Scientist: The site on this archaeal thioredoxin-like fold domain-containing protein mixes greasy side chains with charged ones and exposed backbone. A binder has to cover the greasy parts without stranding polar groups away from water. Ours is a nanobody, numbered sequentially along its chain rather than by an antibody scheme.

The target is: MKIEVFHSDPPCKKCQKSSEIAKKVAEEFEDITVEDFGPNDGRFDELGIMMTPTTVIEEQILKQGGVPREEEVRKAIQKFKGD

The starting nanobody is: EVQLQASGGGLVQPGGSLRLSCAASGIIASSVDMSWYRQAPGKQREVVATIFVLGSKFYQDSVEGRFTISRDMAKNTVYLQMNSLKPEDTAVYFCNALLNRGGILTYWGQGTQVTVSS

Structure prediction before any mutation:
């Protein structure tokens, strides 16, 4: 399961916080990867990402233009795991 | 065929409220990202609010706290509740459905005029 965090270049404070939250919550589960992307990585265009920070799980927008809450990340992981 | 029917615009005084509706057919509105855009005369079309498949919401800074996007799954309809309206909110409002991220398969409804007169 992949979580992707899209950040500005350089990463803004909210971008850094979004990455921290995603990684922290991902540690509560097995087989979760968290990757960070800047605007020049091409992945923005592949997913149509237009704002930072944006958090994506399994190619679905979890949160755009803000920092997700830990509970939002946890619930999304549980939904895709079928819990 | 996908169709989006936007309605609910009108003339309102500053501080007033309107609720826009976007009735969808040919898709399930809760299965795609749904957005409201607006375009004022002489300006580019801009995103106002989005409701994502996973349930989170995005708002443009200028409307956050005043506008609320929601959906009614039974009616297959997305709403934009607009409170504390300002003259700057005057625009044609459009709803949009994004069916394919990355591949950019998108559908637009007809616009509905919102006019806030001081």
């Amino acid at each position: 399961m992949k979580i992707e965090v899209f950040h500005s270049d350089p990463p803004c404070k909210k971008c850094q916080k979004s990455s921290e939250i995603a990684k922290k919550v991902a540690e509560e589960f097995e087989d979760i990867t968290v990757e960070d992307f800047g605007p020049n990585d091409g992945r923005f265009d592949e997913l149509g990402i237009m704002m930072t920070p944006t958090t994506v799980i399994e190619e679905q927008i979890l949160k755009q233009g803000g920092v997700p809450r830990e509970e939002e990340v946890r619930k999304a992981i549980q939904k895709f795991k079928g819990d | 065929e996908v169709q989006l029917q936007a309605s609910g615009g009108g003339l309102v005084q500053p501080g007033g409220s309107l609720r826009l509706s976007c009735a969808a057919s040919g898709i399930i509105a809760s299965s795609v990202d749904m957005s409201w855009y607006r375009q004022a005369p002489g300006k580019q079309r801009e995103v106002v609010a989005t409701i994502f498949v996973l349930g989170s919401k995005f708002y443009q800074d200028s409307v956050e706290g005043r506008f609320t996007i929601s959906r009614d799954m039974a009616k297959n309809t997305v709403y934009l509740q607009m409170n504390s309206l300002k003259p700057e909110d005057t625009a044609v409002y459009f709803c949009n459905a994004l069916l394919n991220r990355g591949g950019i398969l998108t559908y637009w409804g007809q616009g509905t005029q919102v006019t806030v007169s001081s």

Colleague: Every structure and every verdict on binding here is computed, not measured. At the start, the binder's CDR2 loop makes most of the contacts. F52 lies against target I61 and Q64, V53 against target Q60, and F58 against target M51. Binder L54 nestles among target Q60, L62, K79 and F80, where strand meets helix, and binder S56 hydrogen-bonds to the backbone of target L62. From CDR3, R101 rests on target L47 and I61. Each mutant is made from the best design so far, the template.

Scientist: Is binding impaired by F to L at position 52 with L to S at position 54?

Colleague: Yes, it is predicted to be impaired, and the template stays. The mutant has no reliable placement on the target. Both side chains shrink, and serine is polar, so they probably cover target I61, L62 and F80 less well.

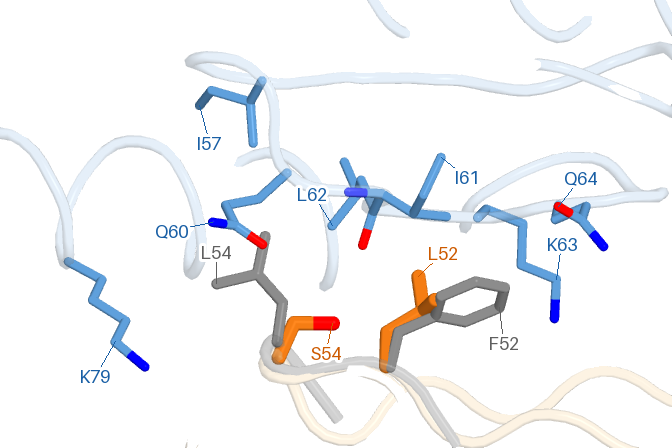
F to L at 52 and L to S at 54, overlaid on the template's pose, with old side chains gray, new ones orange and target residues, including I61, L62 and Q64, blue. Only one of the repeated predictions is pictured each time, with dashes for its possible hydrogen bonds; the description keeps to bonds found in a majority of the models.

Scientist: After N to R at position 100, does binding go down?

Colleague: No, predicted binding goes up sharply, and this becomes the template. The asparagine has no lasting contact, whereas arginine hydrogen-bonds to the backbone of target L47 and lies against L47 and I61. Binder I104 also settles onto target L47. Arginine seems to suit this spot because its long stem covers hydrophobic surface while its tip donates hydrogen bonds.

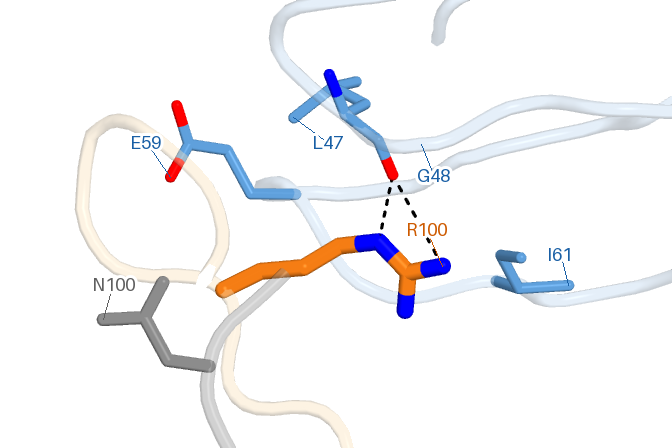
N to R at 100, with target L47, G48, E59 and I61.

Scientist: What is the expected affinity change for D to Y at position 33 with V to W at position 53?

Colleague: A large decrease. In the template, binder D33 grazes target Q60 and I61, and binder V53 leans on Q60. The mutant cannot be placed with confidence. Two bulky rings may crowd this strand, though either could be responsible.

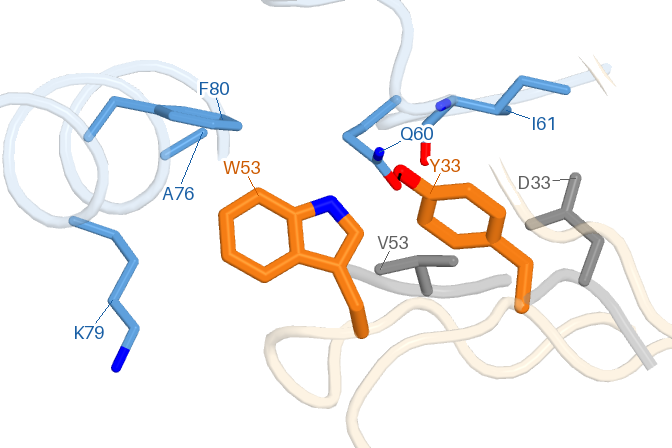
D to Y at 33 and V to W at 53, with target Q60, I61, K79 and F80.

Scientist: Does F to T at position 58 make it bind better?

Colleague: No, it is predicted to bind worse. Threonine still touches target M51, but presumably offers the flexible methionine less surface than an aromatic ring does. The template keeps phenylalanine.

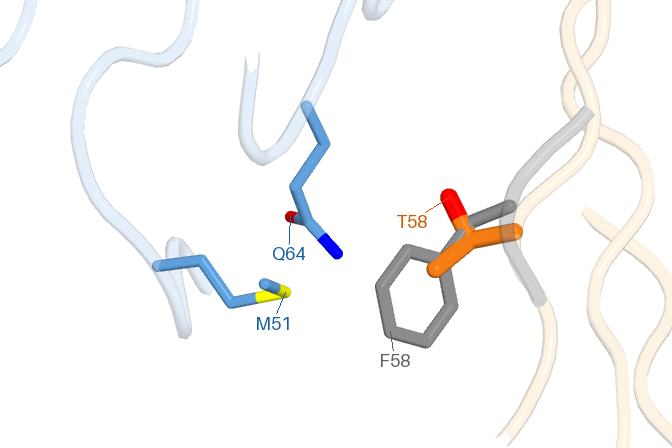
F to T at 58, with target M51 and Q64.

Scientist: Is binding impaired by F to P at position 52 with I to Y at position 104?

Colleague: Yes, severely, in the prediction. Binder F52 covers target I61 and Q64, and binder I104 covers target L47 and G48, but no dependable arrangement emerges for their replacements. Proline removes the aromatic ring and may distort CDR2, while tyrosine may be too large for its spot.

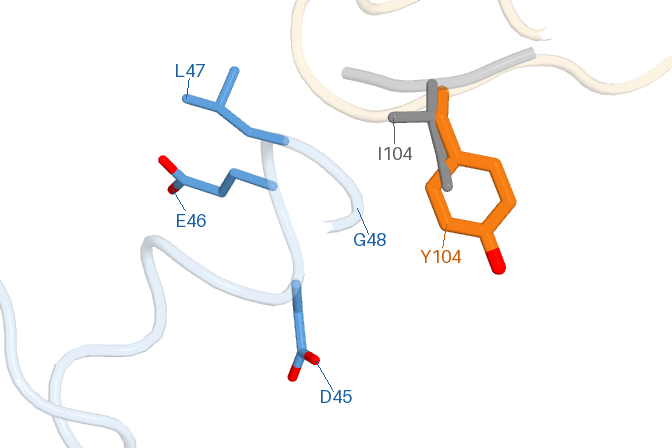
I to Y at 104, overlaid on the template's pose near target L47 and G48.

Scientist: After L to A at position 54 and G to L at position 102, does binding go down?

Colleague: Yes, modelled binding falls a long way, and the mutant's position is uncertain. Alanine probably cannot fill leucine's place by target L62 and F80. Binder G102 makes a backbone hydrogen bond to target E59, and adding a side chain could disturb the loop shape behind it.

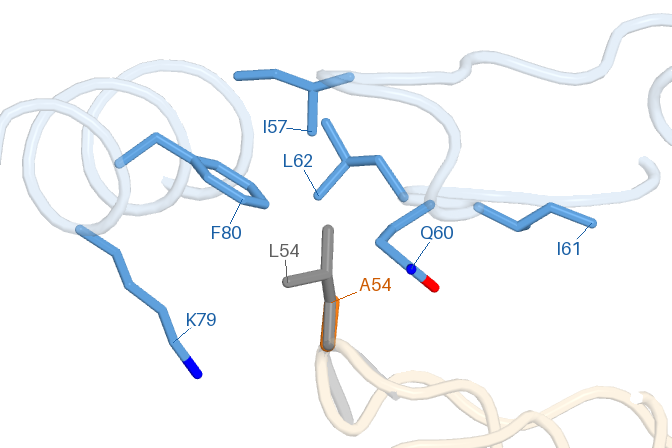
L to A at 54, overlaid on the template's pose near target Q60, L62, K79 and F80.

Scientist: What affinity change is expected for R to D at position 100 with G to D at position 103?

Colleague: A large decrease, with no convincing fit. Aspartate has neither arginine's reach toward target L47 and I61 nor its hydrogen-bond donors. Binder G103 only brushes target E46, but an acid there could be repelled.

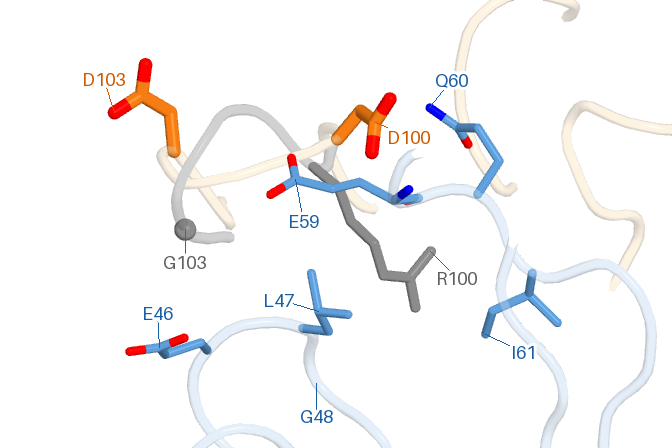
R to D at 100 and G to D at 103, overlaid on the template's pose near target E46, L47 and E59.

Scientist: Does F to W at position 58 with I to L at position 104 improve binding?

Colleague: Yes, predicted binding goes up, and both mutations enter the template. Tryptophan keeps the contact with target M51 and extends to Q64. Leucine stays on target L47 but loses G48. The broader ring is a plausible source of the gain, though neither mutation appears alone.

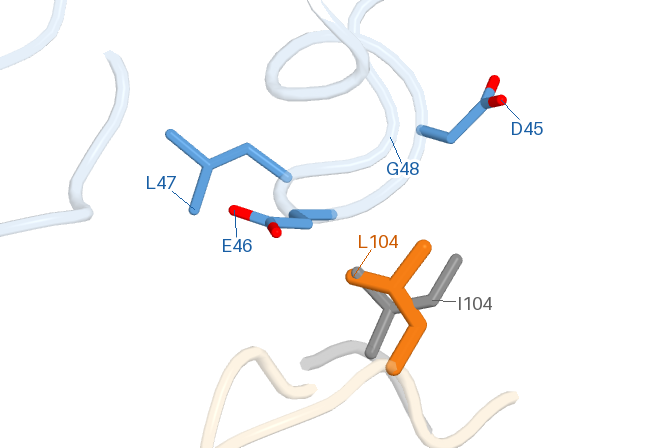
I to L at 104, with target E46, L47 and G48.

Scientist: Is binding impaired by F to Y at position 52?

Colleague: Yes, it is predicted to be greatly impaired. Tyrosine still lies on target I61 and Q64 and even adds a hydrogen bond to Q64, but binder W58 loses its contact with that glutamine. The hydroxyl may upset how the two rings share it. An extra hydrogen bond need not repay the cost of burying a polar group.

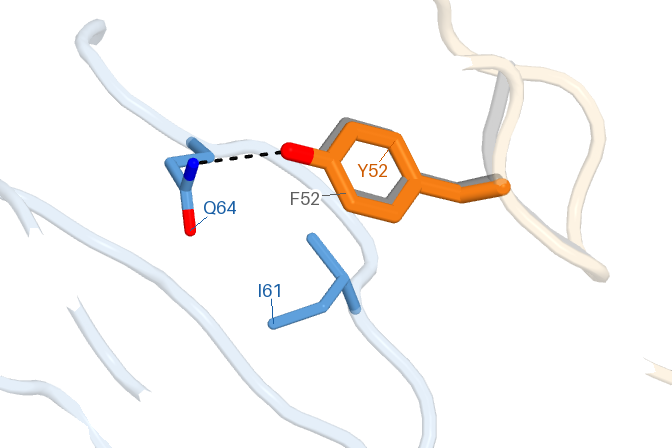
F to Y at 52, with target I61 and Q64.

Scientist: After R to L at position 100 and L to Y at position 104, does binding go down?

Colleague: Yes, computed binding drops steeply. Neither new residue keeps hold of the target, and the hydrogen bond to target L47 disappears. Binder R101 takes up target L47 and I61, as in the starting design, but apparently cannot compensate.

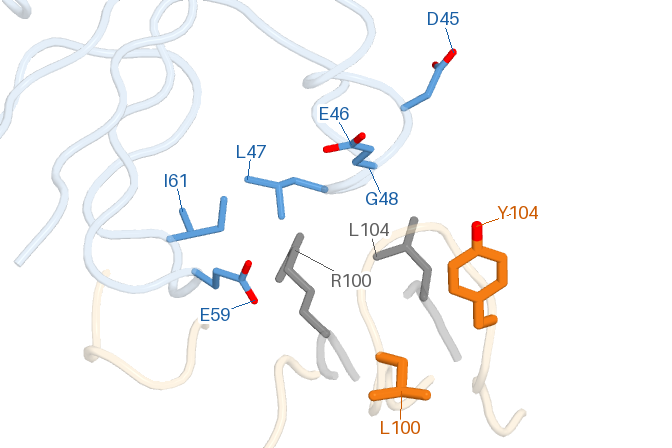
R to L at 100 and L to Y at 104, with target L47, G48 and I61.

Scientist: What is the expected affinity change for V to A at position 32 with K to L at position 57?

Colleague: An increase, and both are carried forward. Neither position touches the target consistently, before or after, so the contacts do not explain the gain.

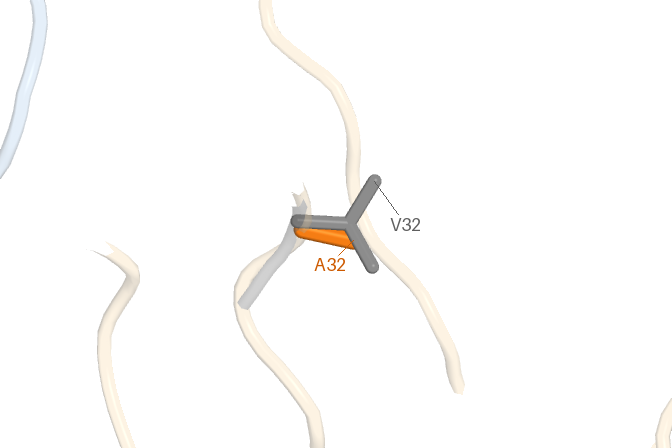
V to A at 32, with no target residue close enough to draw.

Scientist: Does L to T at position 98 with L to R at position 99 make it bind better?

Colleague: Yes, predicted binding rises, making this the template. Neither position engages the target steadily in either form, but other contacts appear. Binder R100 adds a hydrogen bond to the backbone of target G48, binder R101 forms a salt bridge with target E58, and binder L54 regains a lapsed contact with target K79. The pair may act indirectly, by reshaping CDR3.

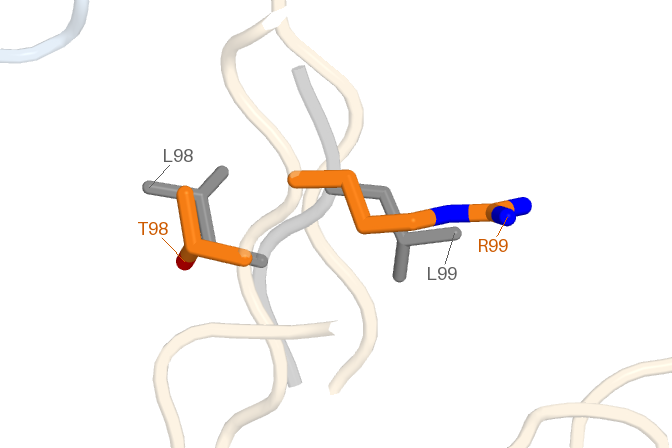
L to T at 98 and L to R at 99, with no target residue near enough to show.

Scientist: Is binding impaired by R to F at position 100?

Colleague: Yes, heavily, according to the prediction. Phenylalanine rests on target L47 and E59, but gives up I61 and cannot make arginine's hydrogen bonds to the L47 and G48 backbone. Binder R101 also loses target E58 and E59, and binder G102 loses its bond to E59. Hydrophobic bulk alone seems unable to anchor this loop.

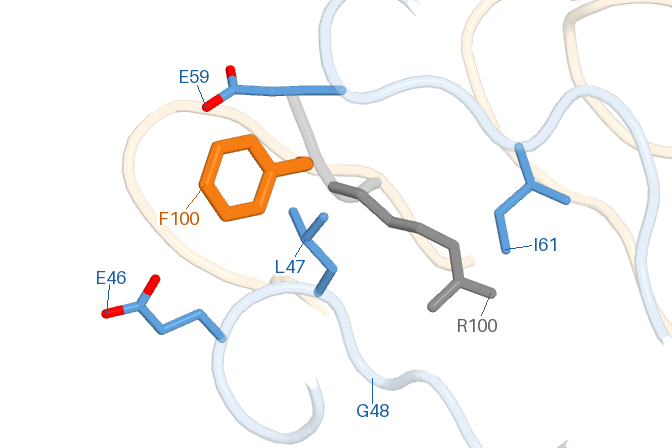
R to F at 100, with target L47, G48, E59 and I61.

Scientist: After L to Y at position 54 and R to K at position 100, does binding go down?

Colleague: Yes, far down in the prediction, with no trustworthy pose. Tyrosine may fit poorly where leucine meets target L62 and F80. Lysine keeps the charge but lacks arginine's forked tip, which can span the backbone of target L47 and G48.

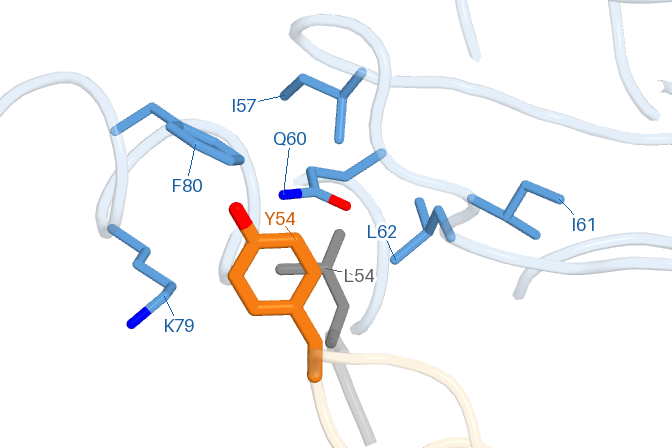
L to Y at 54, overlaid on the template's pose near target Q60, L62, K79 and F80.

Scientist: What affinity change is expected for L to R at position 54 with R to K at position 100?

Colleague: A large decrease, and again the placement is unresolved. Arginine at 54 would bring charge into a largely greasy niche beside target K79. Both of these mutants carry lysine at 100, though, so neither isolates the effect of position 54.

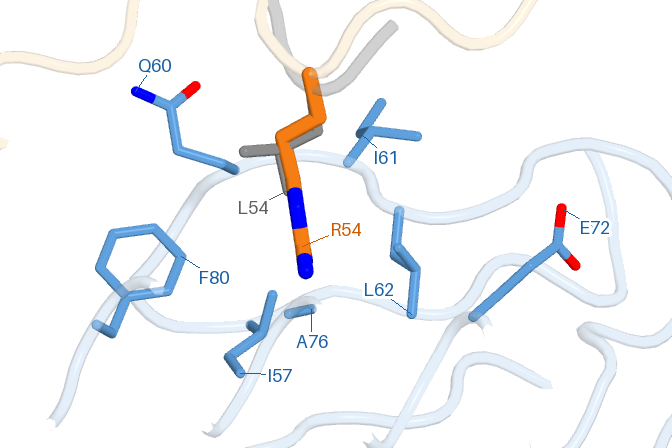
L to R at 54, overlaid on the template's pose near target Q60, L62 and F80.

Scientist: Does R to D at position 100 with L to S at position 104 improve binding?

Colleague: No, it is predicted to bind far worse, with no settled position. Binder R100 and L104 both engage target L47 and G48. Short polar replacements would probably leave that patch uncovered, and aspartate brings negative charge near target E59.

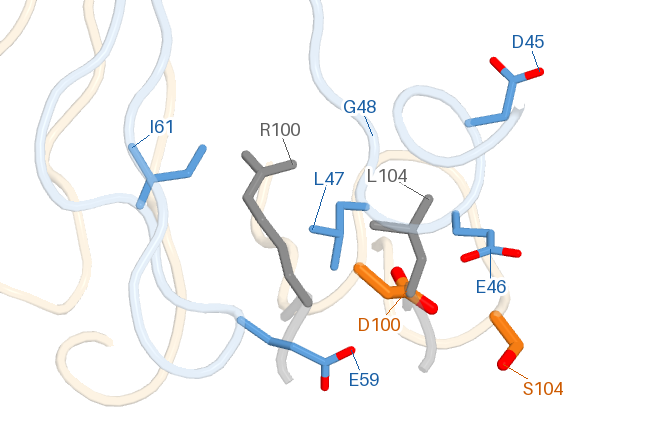
R to D at 100 and L to S at 104, overlaid on the template's pose near target L47, G48 and E59.

Scientist: Is binding impaired by D to Y at position 33 with L to I at position 104?

Colleague: Yes, predicted binding is badly impaired, and the pose is unreliable. Binder D33 skims target I61, while binder L104 covers target L47 and G48. Isoleucine serves at 104 in earlier templates, and both mutants with tyrosine at 33 fare poorly, so suspicion falls on the tyrosine, without proof.

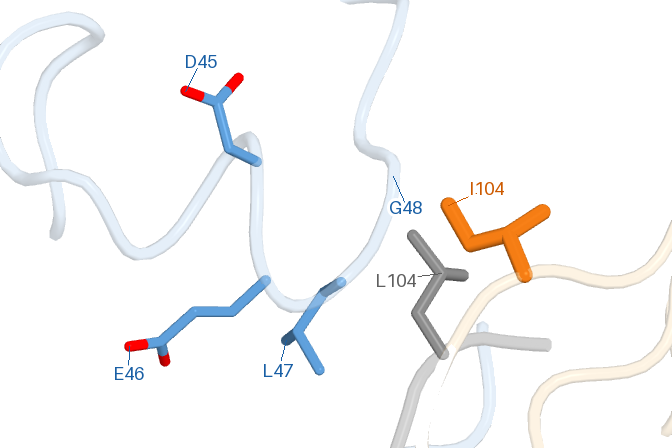
L to I at 104, with target E46, L47 and G48.

Scientist: Which design comes out best overall?

Colleague: The template carrying A32, L57, W58, T98, R99, R100 and L104. It is predicted to bind far better than the start, with a confidently modelled interface.

Its sequence is: EVQLQASGGGLVQPGGSLRLSCAASGIIASSADMSWYRQAPGKQREVVATIFVLGSLWYQDSVEGRFTISRDMAKNTVYLQMNSLKPEDTAVYFCNATRRRGGLLTYWGQGTQVTVSS

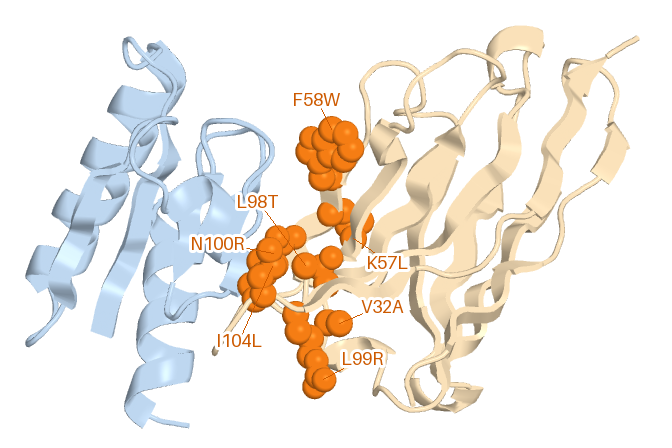
The whole final complex, target pale blue and binder pale orange, with side chains that differ from the start as orange spheres.

Scientist: So what does this target want from a binder?

Colleague: The predictions favor hydrophobic contact from CDR2: phenylalanine at 52 on target I61 and Q64, valine at 53 on target Q60, leucine at 54 by target L62 and F80, and a large aromatic at 58 on target M51. Binder S56 adds a hydrogen bond to the target's backbone.

In CDR3, the clearest preference is arginine at 100, which both covers target L47 and I61 and bonds to the backbone of L47 and G48. Around it, binder R101 pairs with target E58, binder G102 bonds to target E59, and an aliphatic residue at 104 covers target L47. Positions outside the contact surface can help too.

Single mutations argue against tyrosine at 52, threonine at 58 and phenylalanine at 100. Less certainly, paired mutations argue against bulky rings at 33, 53 or 104, replacing leucine at 54 or glycine at 102, and putting acids in CDR3 beside this target's glutamates.